# A minibinder against a bacterial HMA domain

The starting design is an 80-residue minibinder that rests two helices against a largely helical face of its target, a bacterial HMA domain-containing protein.

Target sequence: MIKTNFKITNLDCEACIKLSTMALKKLPSVQTVKINLESGATEVESNQELEWEDIKTALVEVDKIAEK

Starting design: SLPMKAMEMIRDLAEVLKDEDNEALIRATLQELAPVLERRLGVRVLSIRHRLERRHLTVAAAVQDERGRRAAGTFRKRRN

Predicted starting complex, target first:
């Protein structure tokens, strides 16, 4: 299990967390997504290493912006 | 197709929401998805409705593209 940590910079509500979770779960082998609303701190657990560009692209599909 | 891609996103969101107990949050999240689908996929969302039961979340939706092509479906997700 591989953990990838980053920040989502434009979260403003719990609905945004659900949309972001949906988007990240589409990435290969993602098992869990943990998102902190106040900080935007995000941890994704997966069975294979995730590419940073794929994380950014998945979140853009739901109008979210990620930073390392 | 874009209408079918929109239906896939609705299905995937229903899976994320299935164990949520806060009905207002379920409604708000489905309502937030509608403008995302319209902006990103160019579809019009005709309806998104849900029903929360003890063992299931049901989400029913219909969308239409600029050419009038429609997709509709019902997604029933088993709850823990």
């Amino acid at each position: 299990m591989i953990k990838t940590n980053f920040k989502i910079t434009n979260l403003d509500c719990e609905a945004c967390i659900k949309l972001s979770t949906m988007a990240l779960k589409k990435l290969p082998s993602v098992q869990t997504v943990k998102i902190n609303l106040e900080s935007g701190a995000t941890e994704v657990e997966s069975n294979q290493e995730l590419e940073w560009e794929d994380i950014k692209t998945a979140l853009v599909e739901v109008d979210k912006i990620a930073e390392k | 197709s874009l209408p079918m891609k929109a239906m896939e996103m609705i299905r995937d969101l229903a899976e994320v929401l299935k164990d949520e107990d806060n009905e207002a949050l379920i409604r708000a999240t489905l309502q937030e998805l509608a403008p995302v689908l319209e902006r990103r996929l160019g579809v019009r969302v005709l309806s998104i409705r849900h029903r929360l039961e003890r063992r299931h979340l049901t989400v029913a939706a219909a969308v239409q593209d600029e050419r009038g092509r429609r997709a509709a479906g019902t997604f029933r997700k088993r709850r823990n």

All structures here are computed rather than measured, so every effect on binding is a prediction.

On the binder's first helix, Leu13, Val16 and Leu17 cover a patch formed by target Lys18, Leu19, Thr21 and Met22. Nearby, binder Asp12 pairs with target Lys26, and the binder's loop residue Glu20 with target Lys18. The second helix runs across target Glu14, Ala15 and Leu19 to Val62, and its Arg39 and Arg40 form salt bridges with target Asp63.

Each design is compared with the reference, the best design so far, which is initially the starting sequence.

## Alanine 28 to leucine, arginine 39 to aspartate

The calculation is essentially indifferent to changing binder alanine 28 to leucine and arginine 39 to aspartate. Leucine packs against target Ala15, which alanine only grazes, while aspartate replaces the salt bridge to target Asp63 with a close approach of like charges. A packing gain may offset an electrostatic cost. Neither change is kept.

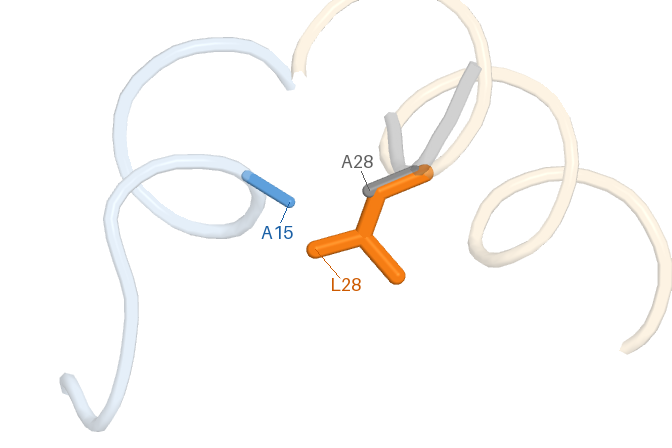
Binder alanine 28 (old side chain, gray) to leucine (new, orange), beside target Ala15 (blue). Here and below, any dashes link polar atoms that lie close in one sampled model; the text follows the consensus of the predictions, so the two can differ.

## Leucine 13 to isoleucine, threonine 29 to methionine

Changing leucine 13 to isoleucine and threonine 29 to methionine is expected to hurt greatly. In the reference, binder Leu13 lies against target Lys18, Leu19 and Met22, and binder Thr29 against target Ala15 and Lys18. The new design cannot be placed reliably. Altered branching or added length may spoil the central fit, but no contacts are available to confirm this.

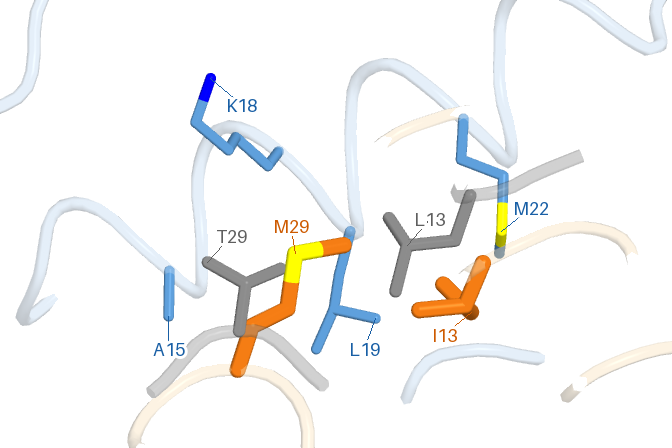
Binder threonine 29 to methionine and leucine 13 to isoleucine, with target Ala15, Lys18, Leu19 and Met22.

## Threonine 29 and leucine 33 to tryptophan

The calculation strongly disfavors changing both threonine 29 and leucine 33 to tryptophan. The original residues sit a turn apart on the binder's second helix, covering target Ala15, Lys18 and Leu19. No dependable arrangement emerges with the replacements, plausibly because the large indole rings cannot fit between the helices.

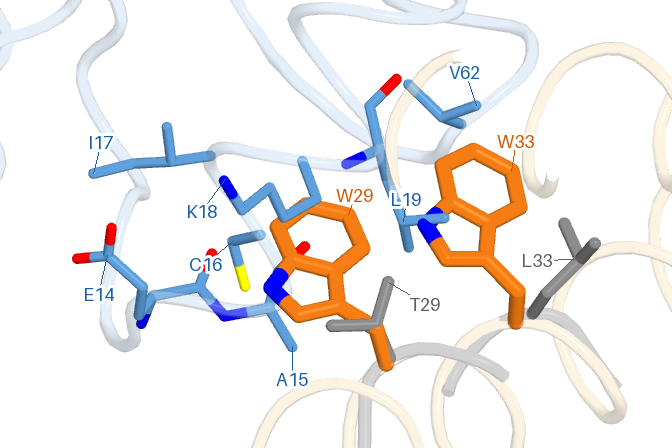
Binder threonine 29 and leucine 33 to tryptophan, overlaid on the reference pose near target Ala15, Lys18, Leu19 and Val62.

## Aspartate 12 to tryptophan, valine 36 to lysine

Aspartate 12 to tryptophan with valine 36 to lysine is expected to hurt badly. The first change removes the binder's charge partner for target Lys26, and the second puts a charge where valine meets the nonpolar target Val62. Either could be costly, but the modeled complex is too uncertain to tell.

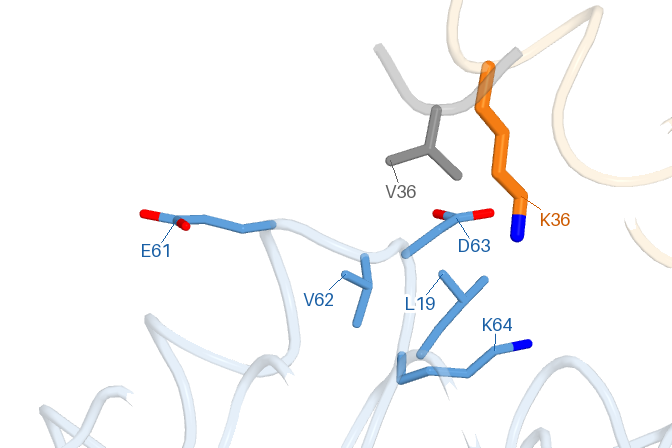
Binder valine 36 to lysine, near target Leu19, Glu61, Val62 and Asp63.

## Leucine 13 to arginine, leucine 17 to methionine

The design carrying leucine 13 to arginine and leucine 17 to methionine is heavily disfavored by the calculation. Both binder leucines ordinarily touch target Lys18. Arginine would bring positive charge beside that lysine and into the nonpolar patch of target Leu19 and Met22. This mismatch is only a likely cause, since the design yields no trustworthy pose.

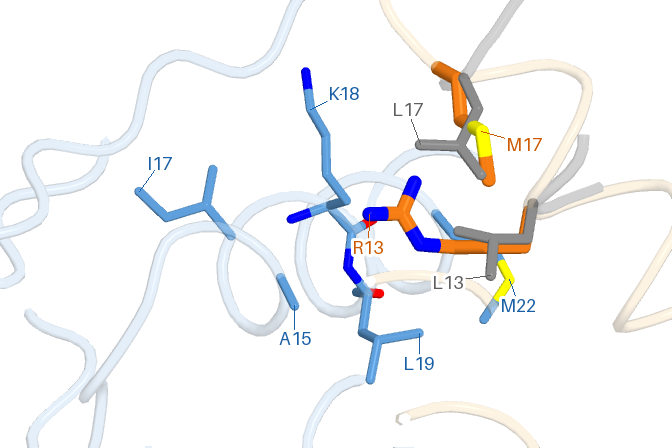
Binder leucine 13 to arginine and leucine 17 to methionine, overlaid on the reference pose near target Lys18, Leu19 and Met22.

## Leucine 17 to glutamate, glutamate 20 to methionine

Together, leucine 17 to glutamate and glutamate 20 to methionine are expected to hurt severely. Binder Met20 touches target Lys18 but cannot form the old salt bridge, and binder Glu17 finds no lasting contact with the target. Binder Val16 also loses that lysine. Apparently the acid and the hydrocarbon around it cannot simply trade places.

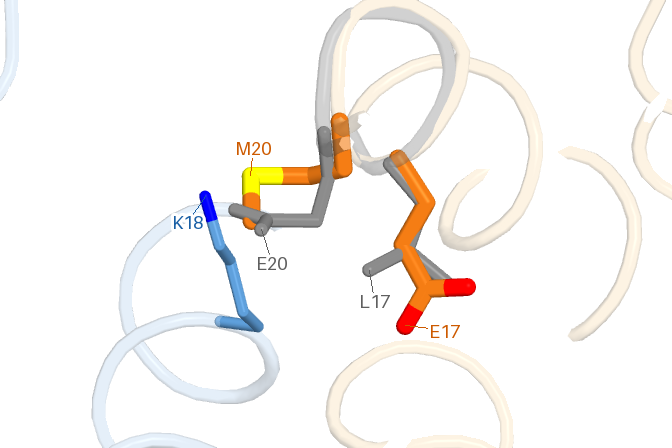
Binder glutamate 20 to methionine and leucine 17 to glutamate, with target Lys18.

## Histidine 56 to phenylalanine, alanine 71 to methionine

Changing histidine 56 to phenylalanine and alanine 71 to methionine is expected to help. These positions lie on the binder's second and third strands, and neither makes sustained contact with the target before or after. The contacts do not explain the gain, although an effect on the binder's own fold is possible. Both changes carry forward in the new reference.

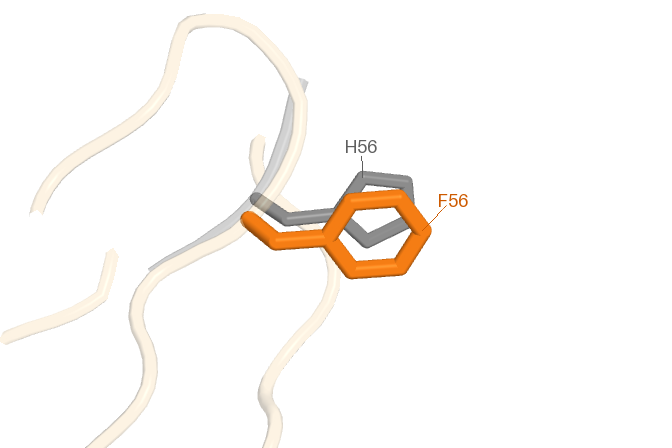
Binder histidine 56 to phenylalanine, with no target residue near enough to draw.

## Valine 16 and leucine 17 to phenylalanine

The calculation disfavors changing valine 16 and leucine 17 to phenylalanine. The rings reach the same target residues as before, but neighboring contacts suffer. Target Lys18 loses its salt bridge with binder Glu20 and its packing with binder Leu13, and binder Asp12 leaves target Met22. New contacts from the second helix seem insufficient to compensate.

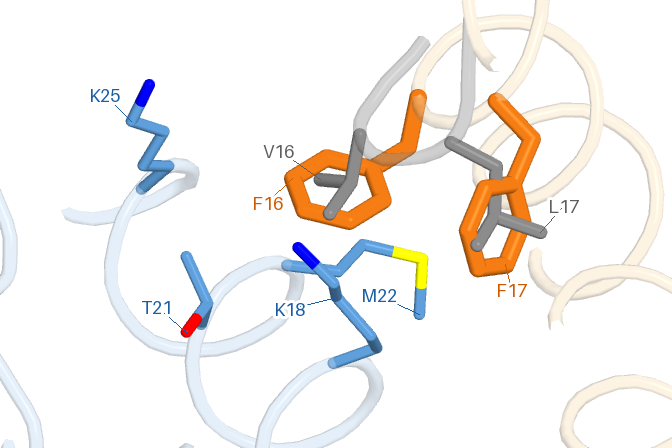
Binder valine 16 and leucine 17 to phenylalanine, with target Lys18, Thr21, Met22 and Lys25.

## Glutamates 20 and 32 to aspartate

Shortening glutamate 20 and glutamate 32 to aspartate is expected to hurt greatly. Binder Asp20 retains the salt bridge to target Lys18, but binder Asp32 merely brushes target Cys13, Ala15 and Leu19, whereas glutamate rests against that leucine. Lost reach may matter even with charge conserved, though these modest shifts hardly explain so large a penalty.

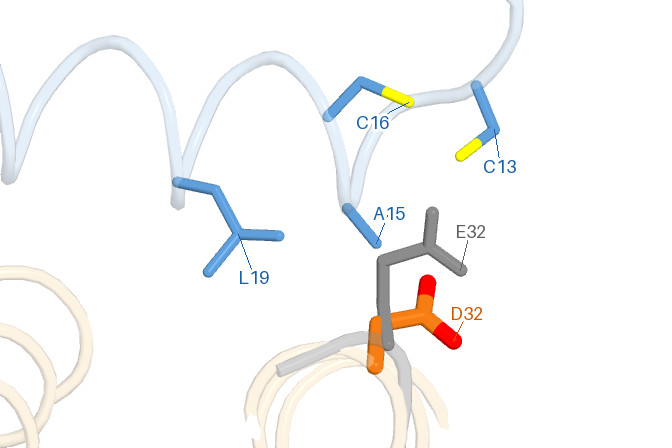
Binder glutamate 32 to aspartate, with target Cys13, Ala15, Cys16 and Leu19.

## Lysine 5 to methionine, aspartate 12 to asparagine

Lysine 5 to methionine with aspartate 12 to asparagine is disfavored by the calculation. In the current reference, binder Lys5 pairs with target Glu61, and methionine offers no steady contact in exchange. Binder Asn12 still touches target Met22 but loses target Lys26. The missing salt bridges probably account for the result, in unknown shares.

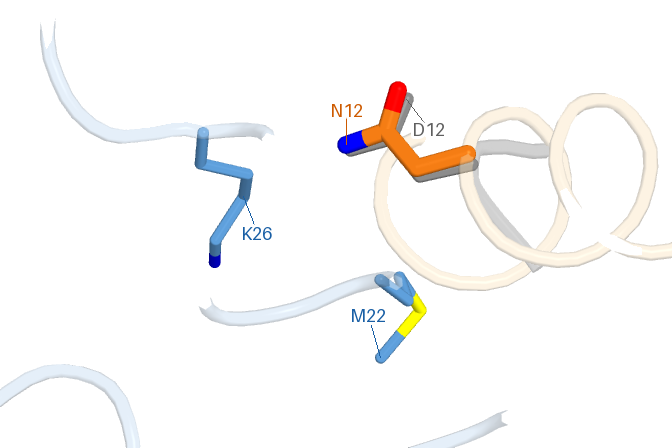
Binder aspartate 12 to asparagine, with target Met22 and Lys26.

## Valine 16 to glutamate, threonine 29 to serine

The calculation favors valine 16 to glutamate combined with threonine 29 to serine. Binder Glu16 gives up target Met22 but stays against Lys18 and Thr21, and its carboxylate forms a new salt bridge with target Lys25. Binder Ser29 keeps threonine's contacts with less bulk, while binder Leu33 slips away from target Leu19.

The added charge pair is a plausible source of the gain, but neither change is tested alone. Both are kept, and this design becomes the reference.

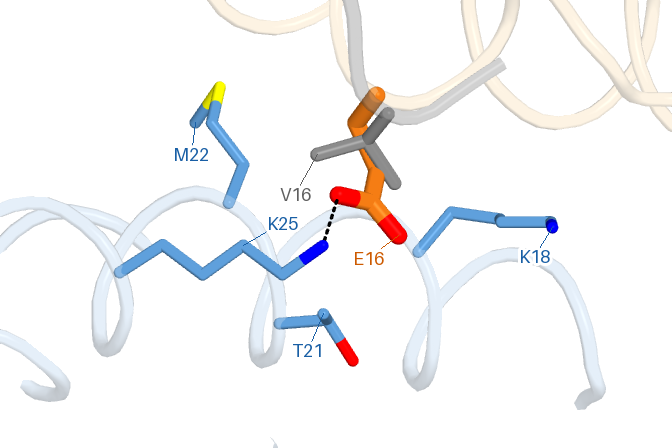
Binder valine 16 to glutamate, with target Lys18, Thr21, Met22 and Lys25.

## Leucine 17 to glutamine, serine 29 to tyrosine

Changing leucine 17 to glutamine and serine 29 to tyrosine is expected to hurt badly. Binder Tyr29 still meets target Ala15 and Lys18, but the polar Gln17 no longer holds against the target. That lysine switches its salt bridge from binder Glu20 to binder Asp21, and binder Glu16 shifts its packing toward target Lys25. The pattern suggests a disturbed fit around target Lys18.

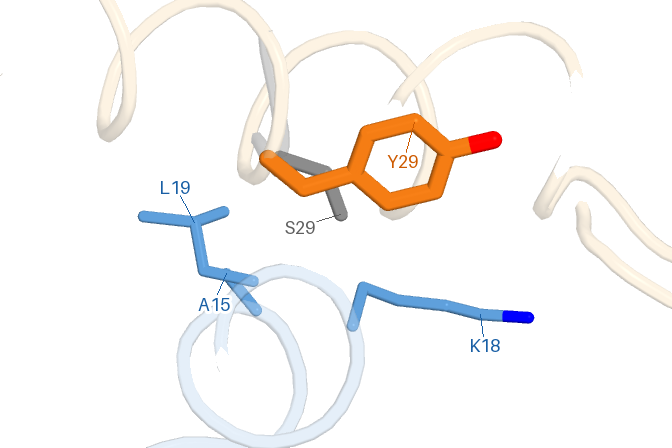
Binder serine 29 to tyrosine, with target Ala15, Lys18 and Leu19.

## Serine 29 to isoleucine, valine 36 to tyrosine

Serine 29 to isoleucine with valine 36 to tyrosine is strongly disfavored by the calculation. Binder Ile29 adds contact with target Glu14, and binder Tyr36 reaches target Leu19 and Asp63 while hydrogen bonding to the backbone of target Val62. However, binder Leu13 loses target Leu19 and Met22. Enlarging side chains on the second helix may compromise the seating of the first.

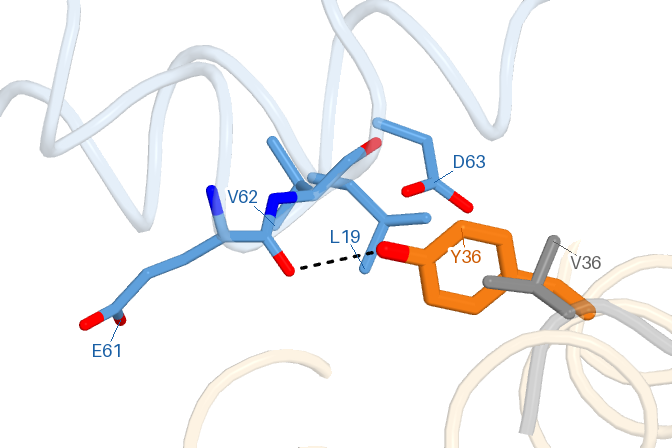
Binder valine 36 to tyrosine, with the old binder overlaid on the new pose near target Leu19, Glu61, Val62 and Asp63.

## Aspartate 12 to glutamate, glutamate 16 to phenylalanine

The pairing of aspartate 12 to glutamate with glutamate 16 to phenylalanine is expected to hurt. Binder Glu12 preserves the salt bridge to target Lys26 but loses aspartate's packing. Binder Phe16 gains target Met22 while forfeiting the bridge to target Lys25, and binder Leu13 and Ser29 both lose target Lys18. The ring's nonpolar surface appears to be poor compensation.

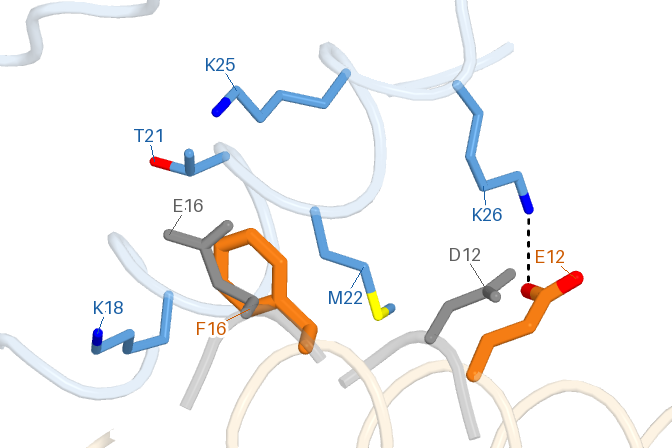
Binder glutamate 16 to phenylalanine and aspartate 12 to glutamate, with target Lys18, Met22, Lys25 and Lys26.

## Leucine 13 to methionine, leucine 25 to tyrosine

The calculation heavily disfavors leucine 13 to methionine with leucine 25 to tyrosine. Both binder positions keep their partners, and tyrosine adds a hydrogen bond to the backbone of target Glu14. Yet target Lys18 loses packing with binder Glu16 and Leu17 and again trades binder Glu20 for Asp21. This rearrangement may outweigh the new bond.

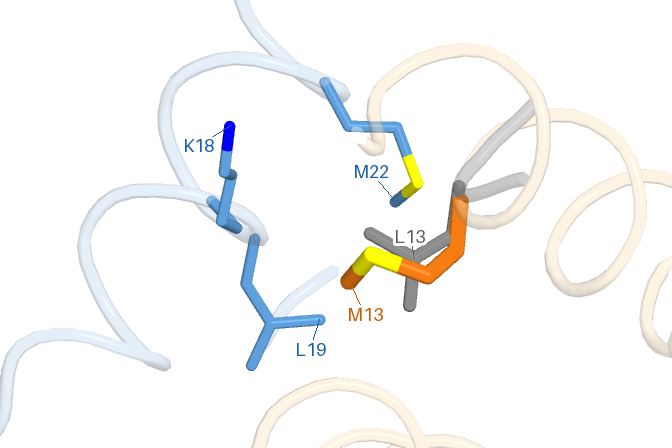
Binder leucine 13 to methionine, with target Lys18, Leu19 and Met22.

## Aspartate 12 and leucine 33 to glutamate

Changing both aspartate 12 and leucine 33 to glutamate is expected to hurt severely. No reliable complex is obtained. Binder Glu12 is compatible with a defined pose in an earlier design, so suspicion falls on position 33. Although binder Leu33 only skims target Leu19 in the reference, a charge may be poorly tolerated beside that nonpolar residue.

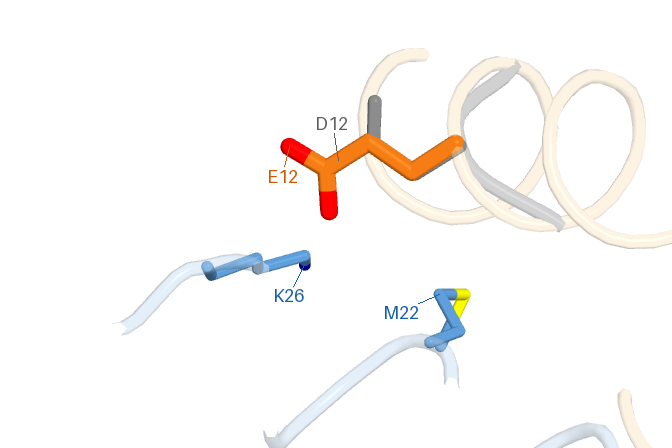
Binder aspartate 12 to glutamate, overlaid on the reference pose near target Met22 and Lys26.

## The final design and what the target prefers

The best design overall: SLPMKAMEMIRDLAEELKDEDNEALIRASLQELAPVLERRLGVRVLSIRHRLERRFLTVAAAVQDERGRRMAGTFRKRRN

It combines valine 16 to glutamate, threonine 29 to serine, histidine 56 to phenylalanine and alanine 71 to methionine. The calculation strongly favors it over the start and models its interface with confidence.

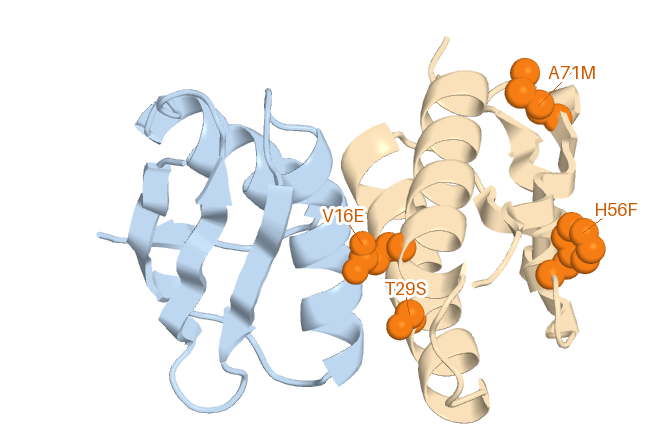
The final complex, with the target pale blue, the binder pale orange and the changed side chains as orange spheres.

The predictions favor an aliphatic center bordered by complementary charges. Binder Leu13 covers target Lys18, Leu19 and Met22, while binder Leu17 and Leu25 flank the same lysine, whose long hydrocarbon stem offers a packing surface. Around them, binder Asp12, Glu16 and Glu20 meet target Lys26, Lys25 and Lys18, respectively.

Along the binder's second helix, the favored pattern is a small residue at 29, glutamate at 32 reaching target Leu19, and aliphatic side chains at 33 and 36. Binder Arg39 and Arg40 pair with target Asp63, though Arg39 can be replaced without net predicted cost when Leu28 accompanies the change. Away from the interface, binder Phe56 and Met71 are favored together.

The predictions discourage bulk at binder position 29, aromatic rings at 16, polar or charged replacements for the central leucines, and loss of the acids facing the target's lysines. Because every design changes a pair of residues, these preferences for individual positions remain inferences.